Designing a minibinder against nuclear transport factor 2

Target, nuclear transport factor 2: MNPNFDTIGKQFVEQYYSVFDQKEIRGQVAIMYHPTDALLTFEGQQFQGVDAIAEKMKTIPLDNMMRQITTIDCQPTMDGGVLVNVIGQLKNSAENDKPLGFSQTFVLKPANNSFFIFHDIFRLVIHNM

Starting binder: QKLSEEEQIELARKIVRRMKEDMEKSGGEDPAVFYAPAKFIKEWNGKIDLDIFLRIYKEVWSQ

The two are predicted to dock like this:
């Protein structure tokens, strides 16, 4: 197991959202995903590989949302990767609406002497459902 | 000014080659650091269409 899992996971989250939260370049986060094997599950819909993931990123309706991260939890995986769990809130910057909770889980795995996203699960947390 | 498609392809190859070299070097020398493809995004943002960059990226990294 990688002893540096916490540093790797937290540096990854900072870089991921620094790109994702800029609408103009959001699709470019696709280079962080493994080109063929990565799987994104976004609100229950699945997208595999960088082409499908980049196309999904163009349609995500989070353009006016500000992100507040509550916690980042990381675990080393048995195969030398990093499991990353993020909990936080998204708030529409153009409106004074109630923030929406979110959860996002990544699995990073070593490939080609680097780490790539192999799994990504995103959910808005909706209560009273 | 927008680069031609061939200019974009050539620039993408240079960037992806440097990404691969930097990741291979950093991953071997400092395993505590997540190597940051995000810094390379700034080099090509607005210069290369995403579909062109992803095509070159897949050609270099999927092999």
């Amino acid at each position: 197991m990688n002893p540096n899992f916490d540093t790797i996971g937290k540096q990854f989250v900072e870089q991921y959202y620094s790109v994702f939260d800029q609408k103009e370049i959001r699709g470019q986060v696709a280079i962080m995903y493994h080109p063929t094997d990565a799987l994104l599950t976004f609100e229950g819909q699945q997208f595999q590989g960088v082409d499908a993931i980049a196309e999904k990123m163009k349609t995500i309706p989070l353009d006016n949302m500000m992100r507040q991260i509550t916690t980042i939890d990381c675990q080393p995986t048995m195969d030398g990767g990093v499991l990353v769990n993020v909990i936080g809130q998204l708030k529409n910057s153009a409106e004074n609406d109630k923030p929406l909770g979110f959860s996002q889980t990544f699995v990073l795995k070593p490939a080609n002497n680097s780490f790539f996203i192999f799994h990504d699960i995103f959910r808005l947390v909706i209560h009273n459902m | 000014q927008k680069l031609s498609e061939e200019e974009q392809i050539e620039l993408a190859r240079k960037i992806v080659r440097r990404m691969k070299e930097d990741m291979e070097k950093s991953g071997g020398e400092d395993p505590a650091v997540f190597y940051a493809p995000a810094k390379f995004i700034k080099e090509w943002n607005g210069k290369i269409d995403l579909d062109i960059f992803l095509r070159i990226y897949k050609e270099v990294w999927s092999q």

All structures and binding effects here are computed predictions that only experiments could confirm.

1. Q: Binder W61, in helix 4, rests against target P35, N112 and F116. Could W61F give the binder a tighter hold? A: Yes, a far tighter predicted hold, and this variant becomes the incumbent. F61 keeps those partners, while binder Y57 gains target V50 and F116, and binder K58 gains target P35. The smaller ring probably lets the helix settle closer.

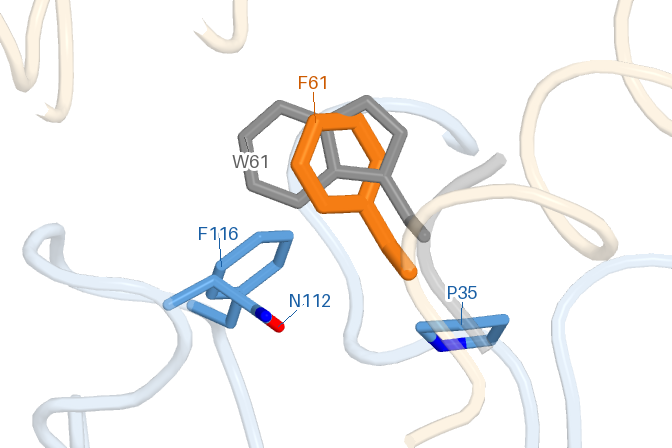
W61F beside target P35, N112 and F116, with the old side chain gray, the new one orange and target residues blue. Throughout, dashed lines are the polar contacts of just the one model drawn; some don't hold up in repeat predictions, and the text doesn't count them.

2. Q: Binder M23, in helix 1, touches target S114 and F116, and binder Y57 hydrogen-bonds to the backbone of target I31 and Y33. Is predicted binding lower or higher after M23F/Y57F? A: Lower, so the incumbent stays. F23 adds target A111 and N112, but F57, lacking a hydroxyl, loses the hydrogen bonds. Either mutation could be responsible.

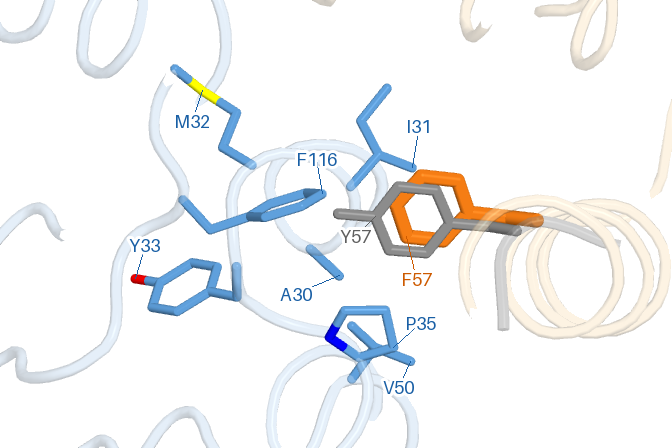
Y57F near target I31, Y33, P35, V50 and F116.

3. Q: M23Y replaces the methionine lying against target S114 and F116. True or false: the binder no longer binds as well as the incumbent. A: True, it is predicted to bind far less well. No reliable bound arrangement emerges, so its contacts are unknown. A rigid ring may fit poorly where a flexible chain sat.

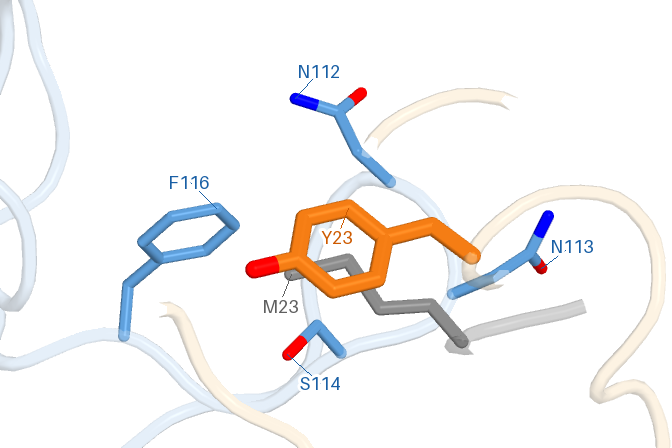
M23Y near target N112, N113, S114 and F116.

4. Q: Binder K58 lies along target P35 and V50 and forms a salt bridge with target D51. Does K58M damage the interface? A: Yes, predicted binding suffers greatly, and the binder cannot be placed with confidence. Methionine preserves a long nonpolar chain but has no charge, which suggests that the salt bridge matters.

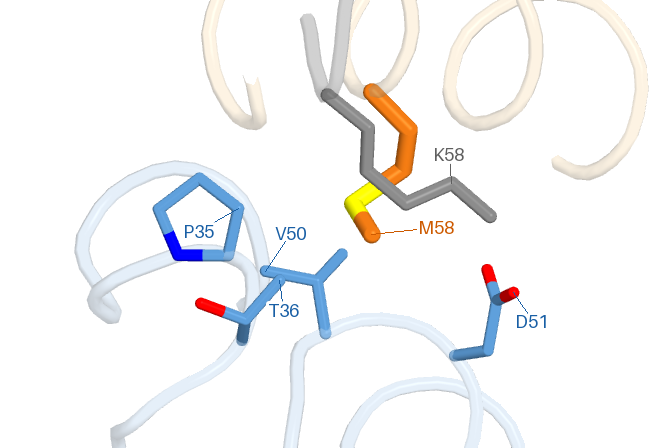
K58M near target P35, T36, V50 and D51.

5. Q: Besides its hydrogen bonds, binder Y57 contacts target I31, P35, V50 and F116. Is it correct to say that Y57V outperforms the incumbent? A: No, it is predicted to underperform by a wide margin, with no dependable complex. Valine is probably too short to fill this site, and its side chain cannot hydrogen-bond.

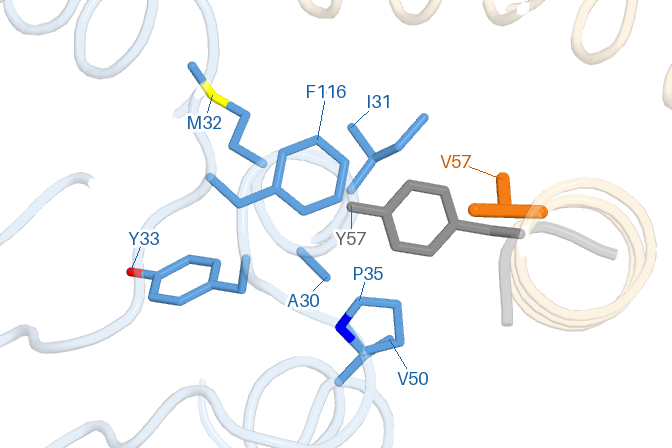
Y57V among target I31, Y33, P35, V50 and F116.

6. Q: Binder M23 meets target S114 and F116, while binder E29, in a loop, grazes target N4. Could M23F/E29F tighten the hold? A: No, the modelled hold is looser. F29 reaches target N113, S114 and F115, while F23 gains a backbone hydrogen bond to target N113 but leaves F116. That loss may outweigh the gains, though this variant isolates neither mutation.

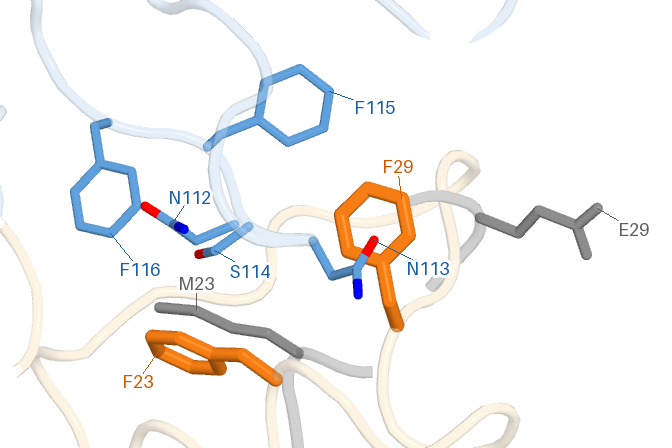
M23F/E29F along target N112 through F116.

7. Q: Binder I41, in helix 3, nestles among target V19, Q28 and I31, and binder M23 adjoins target S114 and F116. Is binding lower or higher after M23Q/I41F? A: Far lower in the prediction, which yields no trustworthy placement. Added polarity at 23, crowding at 41, or both could explain it.

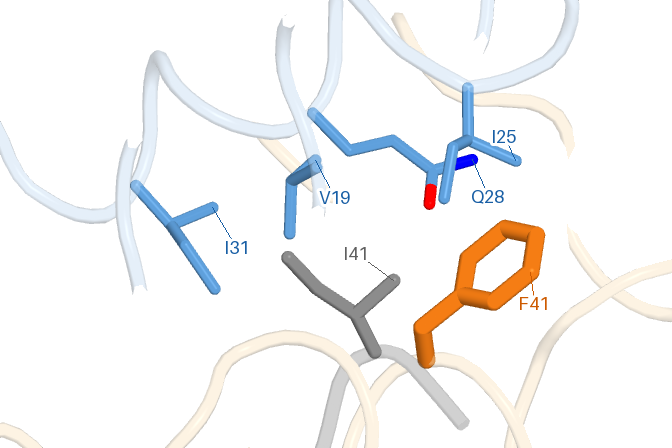
I41F among target V19, I25, Q28 and I31.

8. Q: Binder P31, in helix 2, touches target T7, and binder A38, in helix 3, makes a backbone hydrogen bond to target Q15. True or false: P31A/A38V binds less well than the incumbent. A: False; it is predicted to bind better, and both mutations carry forward. A31 makes backbone hydrogen bonds to target N2 and N4, V38 meets target V19, and binder E24 and G28 engage target N113. Removing proline may free the backbone while valine adds nonpolar surface, but their contributions cannot be separated.

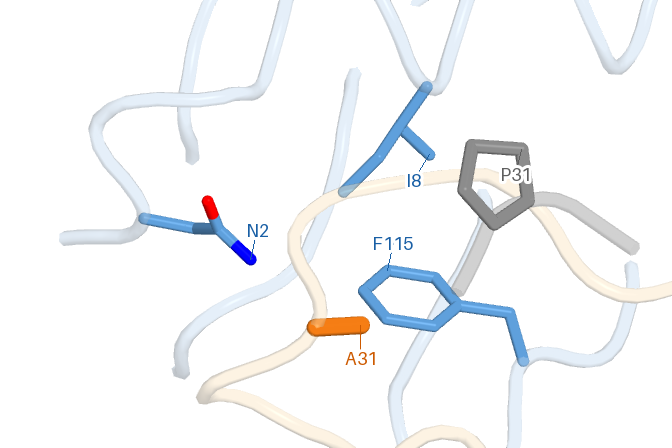
P31A near target N2, I8 and F115, with the old binder overlaid on the new pose.

9. Q: Binder E29 now touches target P110 and makes a backbone hydrogen bond to target N2. Does E29F harm the interface? A: Yes, binding is expected to suffer. F29 only brushes target N2, and binder E24 loses target N113. With the loop as it stands, the ring apparently finds no nonpolar surface to compensate.

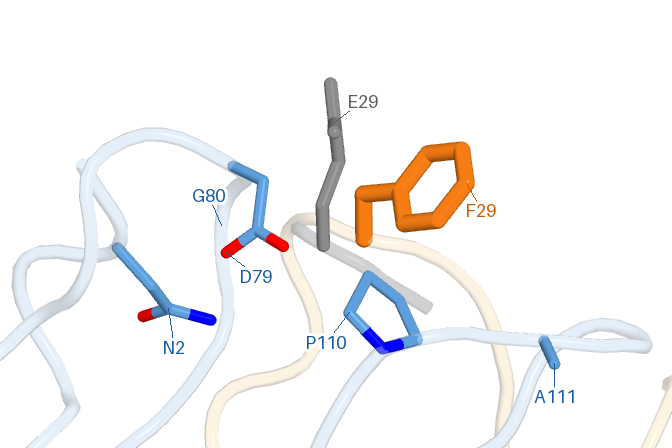
E29F near target N2, D79, G80, P110 and A111.

10. Q: Binder E29 contacts target N2 and P110, and its neighbour D30 skims that same N2. Is it correct that E29F/D30S outperforms the incumbent? A: Yes, by a large predicted margin, making it the new incumbent. F29 lies against target L108 and F115, while S30 has no lasting target contact. Binder G28 switches its backbone pairing from target N113 to F115, and binder A31 gives up its hydrogen bonds to the target. Only D30S distinguishes this from variant 9, so serine probably lets the loop bring the ring to a hydrophobic patch.

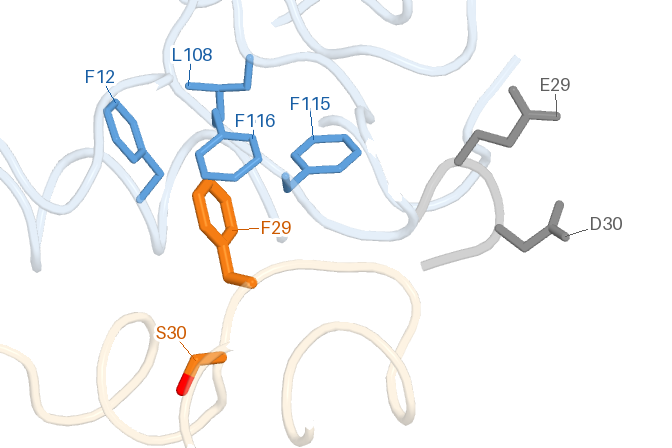
E29F/D30S near target F12, L108, F115 and F116, with the old binder overlaid on the new pose.

11. Q: Binder A36, between helices 2 and 3, makes only glancing contact with target Q15. Could A36Y give a tighter hold? A: No, the computed hold is far looser. Y36 still scarcely reaches target Q15, and the binder shifts, separating its G28, F29 and V33 from target F115, L108 and M32, respectively. The turn seems unable to take a large ring without rearranging.

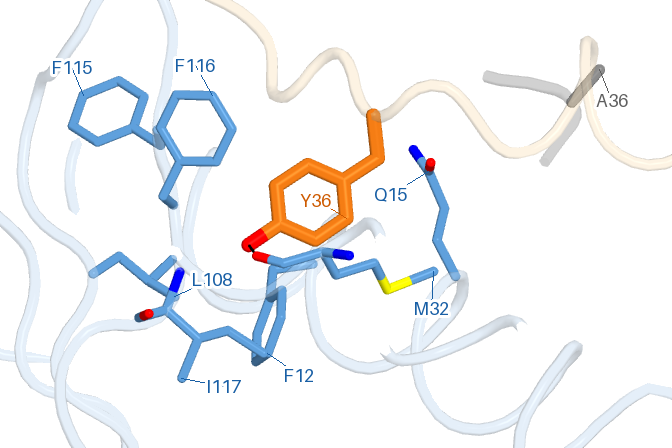
A36Y near target F12, Q15, M32 and F115, with the old binder overlaid on the new pose.

12. Q: Binder F53, in helix 4, leans on target I31, and binder Y57 bonds to the backbone of target I31 and Y33. Is binding lower or higher after F53L/Y57F? A: Lower, as modelled. L53 hardly reaches target Q28 and I31, F57 gains target F116 but loses the hydrogen bonds, and binder F29 leaves its patch. Thinner packing and the missing hydroxyl may both contribute.

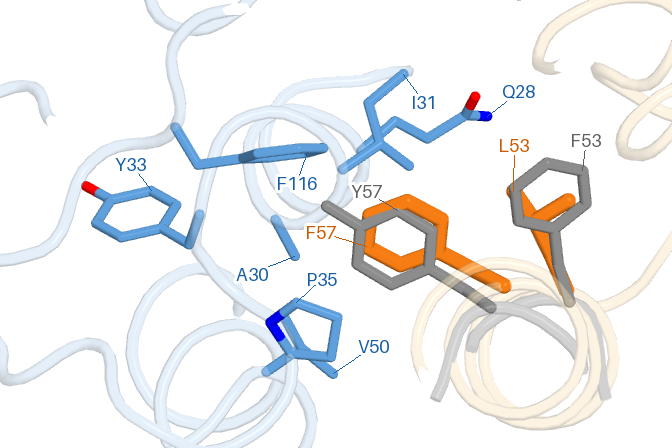
F53L/Y57F near target Q28, I31, Y33, P35 and F116.

13. Q: Binder N45, in a loop, hydrogen-bonds to target Q28, as binder Y57 does to the target backbone at I31 and Y33. True or false: N45A/Y57F falls short of the incumbent. A: True, predicted binding is far weaker. Those bonds vanish, A45 merely grazes target I25 and Q28, and F57 loses target V50. Either lost polar anchor could account for the drop.

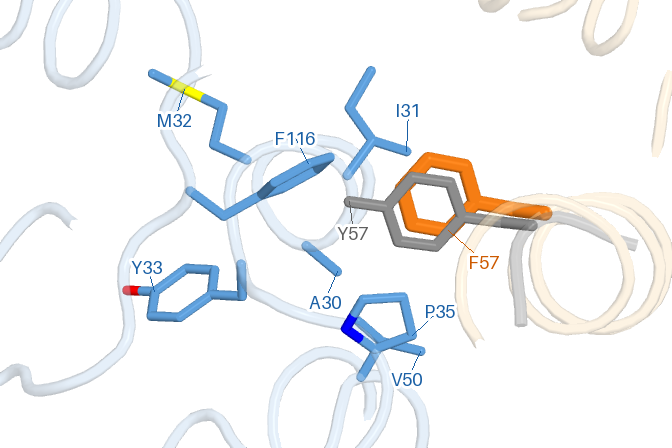
Y57F beside target I31, M32, Y33, P35 and V50.

14. Q: Binder N45 bonds to target Q28, whereas binder S62, near the chain's end, has no regular target partner. Does N45A/S62T damage the interface? A: Yes, computed binding suffers heavily. T62 gains target P35, but A45 loses the hydrogen bond. A second large drop involving N45A points toward that bond, although the mutation is never tested alone.

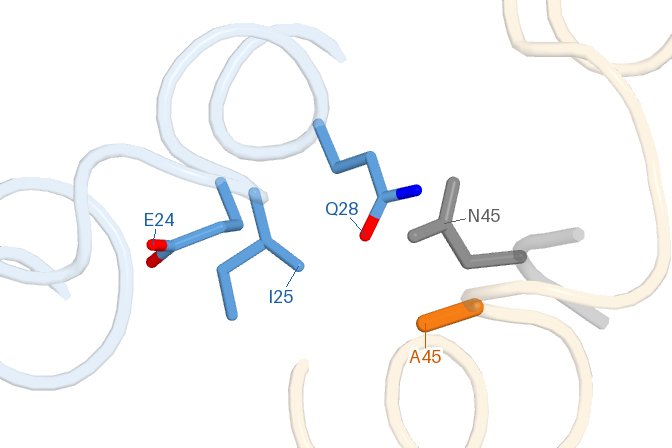
N45A near target E24, I25 and Q28.

15. Q: Binder Y57 sits against target I31, P35 and V50 while bonding to the target backbone. Is it correct that Y57F alone outperforms the incumbent? A: No, it is predicted to fall far behind. F57 keeps target I31 and P35 but loses V50 and the hydrogen bonds, and binder G28 parts from target F115. Only the hydroxyl is removed, so its bonds probably help position the whole binder.

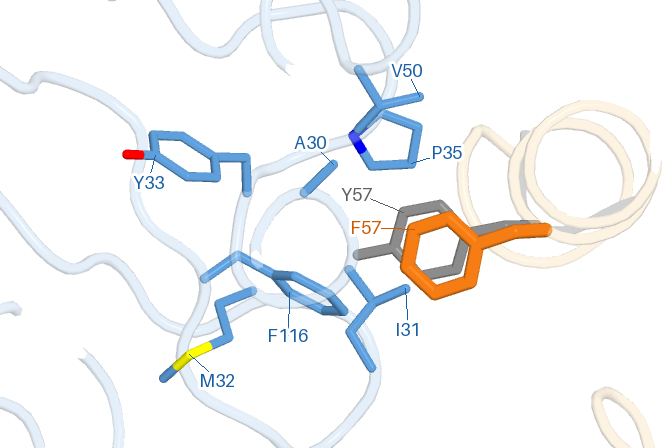
Y57F among target A30, I31, Y33, P35 and V50.

16. Q: Binder M23 still rests on target S114 and F116. Could M23F alone tighten the hold? A: No, the predicted hold is far looser, with no credible bound structure to inspect. As with M23Y, the site appears to suit a slim, flexible chain better than a ring.

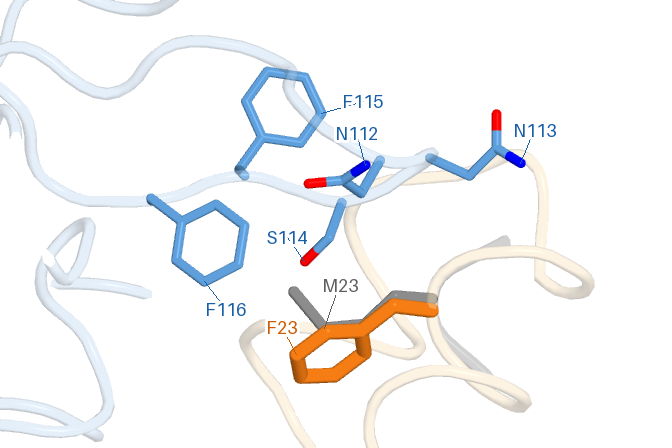
M23F along target N112 through F116.

The best design is variant 10, which carries E29F/D30S/P31A/A38V/W61F and is predicted to bind far better than the start: QKLSEEEQIELARKIVRRMKEDMEKSGGFSAAVFYAPVKFIKEWNGKIDLDIFLRIYKEVFSQ

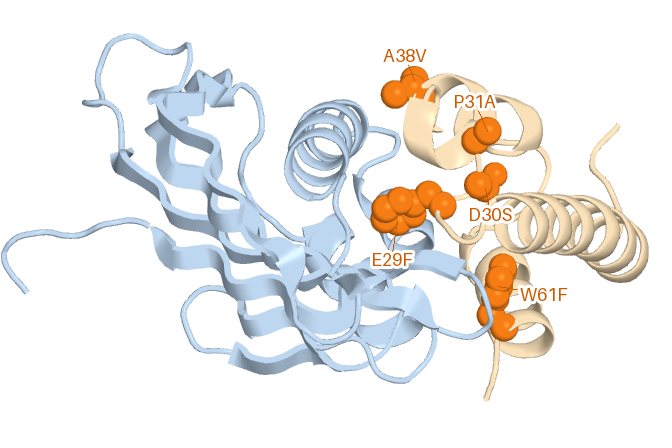
The final complex, with the target pale blue, the binder pale orange and side chains that differ from the start as orange spheres.

The predictions favor a binder that combines fitted hydrophobic side chains with a few polar anchors. In binder helix 4, they favor tyrosine at 57 for the backbone of target I31 and Y33, lysine at 58 for target D51, and phenylalanine over tryptophan at 61 against target P35 and F116. Binder position 23 suits methionine beside target S114 and F116. Phenylalanine at binder 29 covers target L108 and F115, but helps only when accompanied by serine at 30.

With less certainty, because these positions change only in pairs, the predictions favor binder A31, binder V38 against target V19, binder I41 and F53 around target I31, and binder N45 bonded to target Q28. They disfavor rings at binder 23 or 36, and trading the hydroxyl at 57 or the charge at 58 for a purely nonpolar side chain.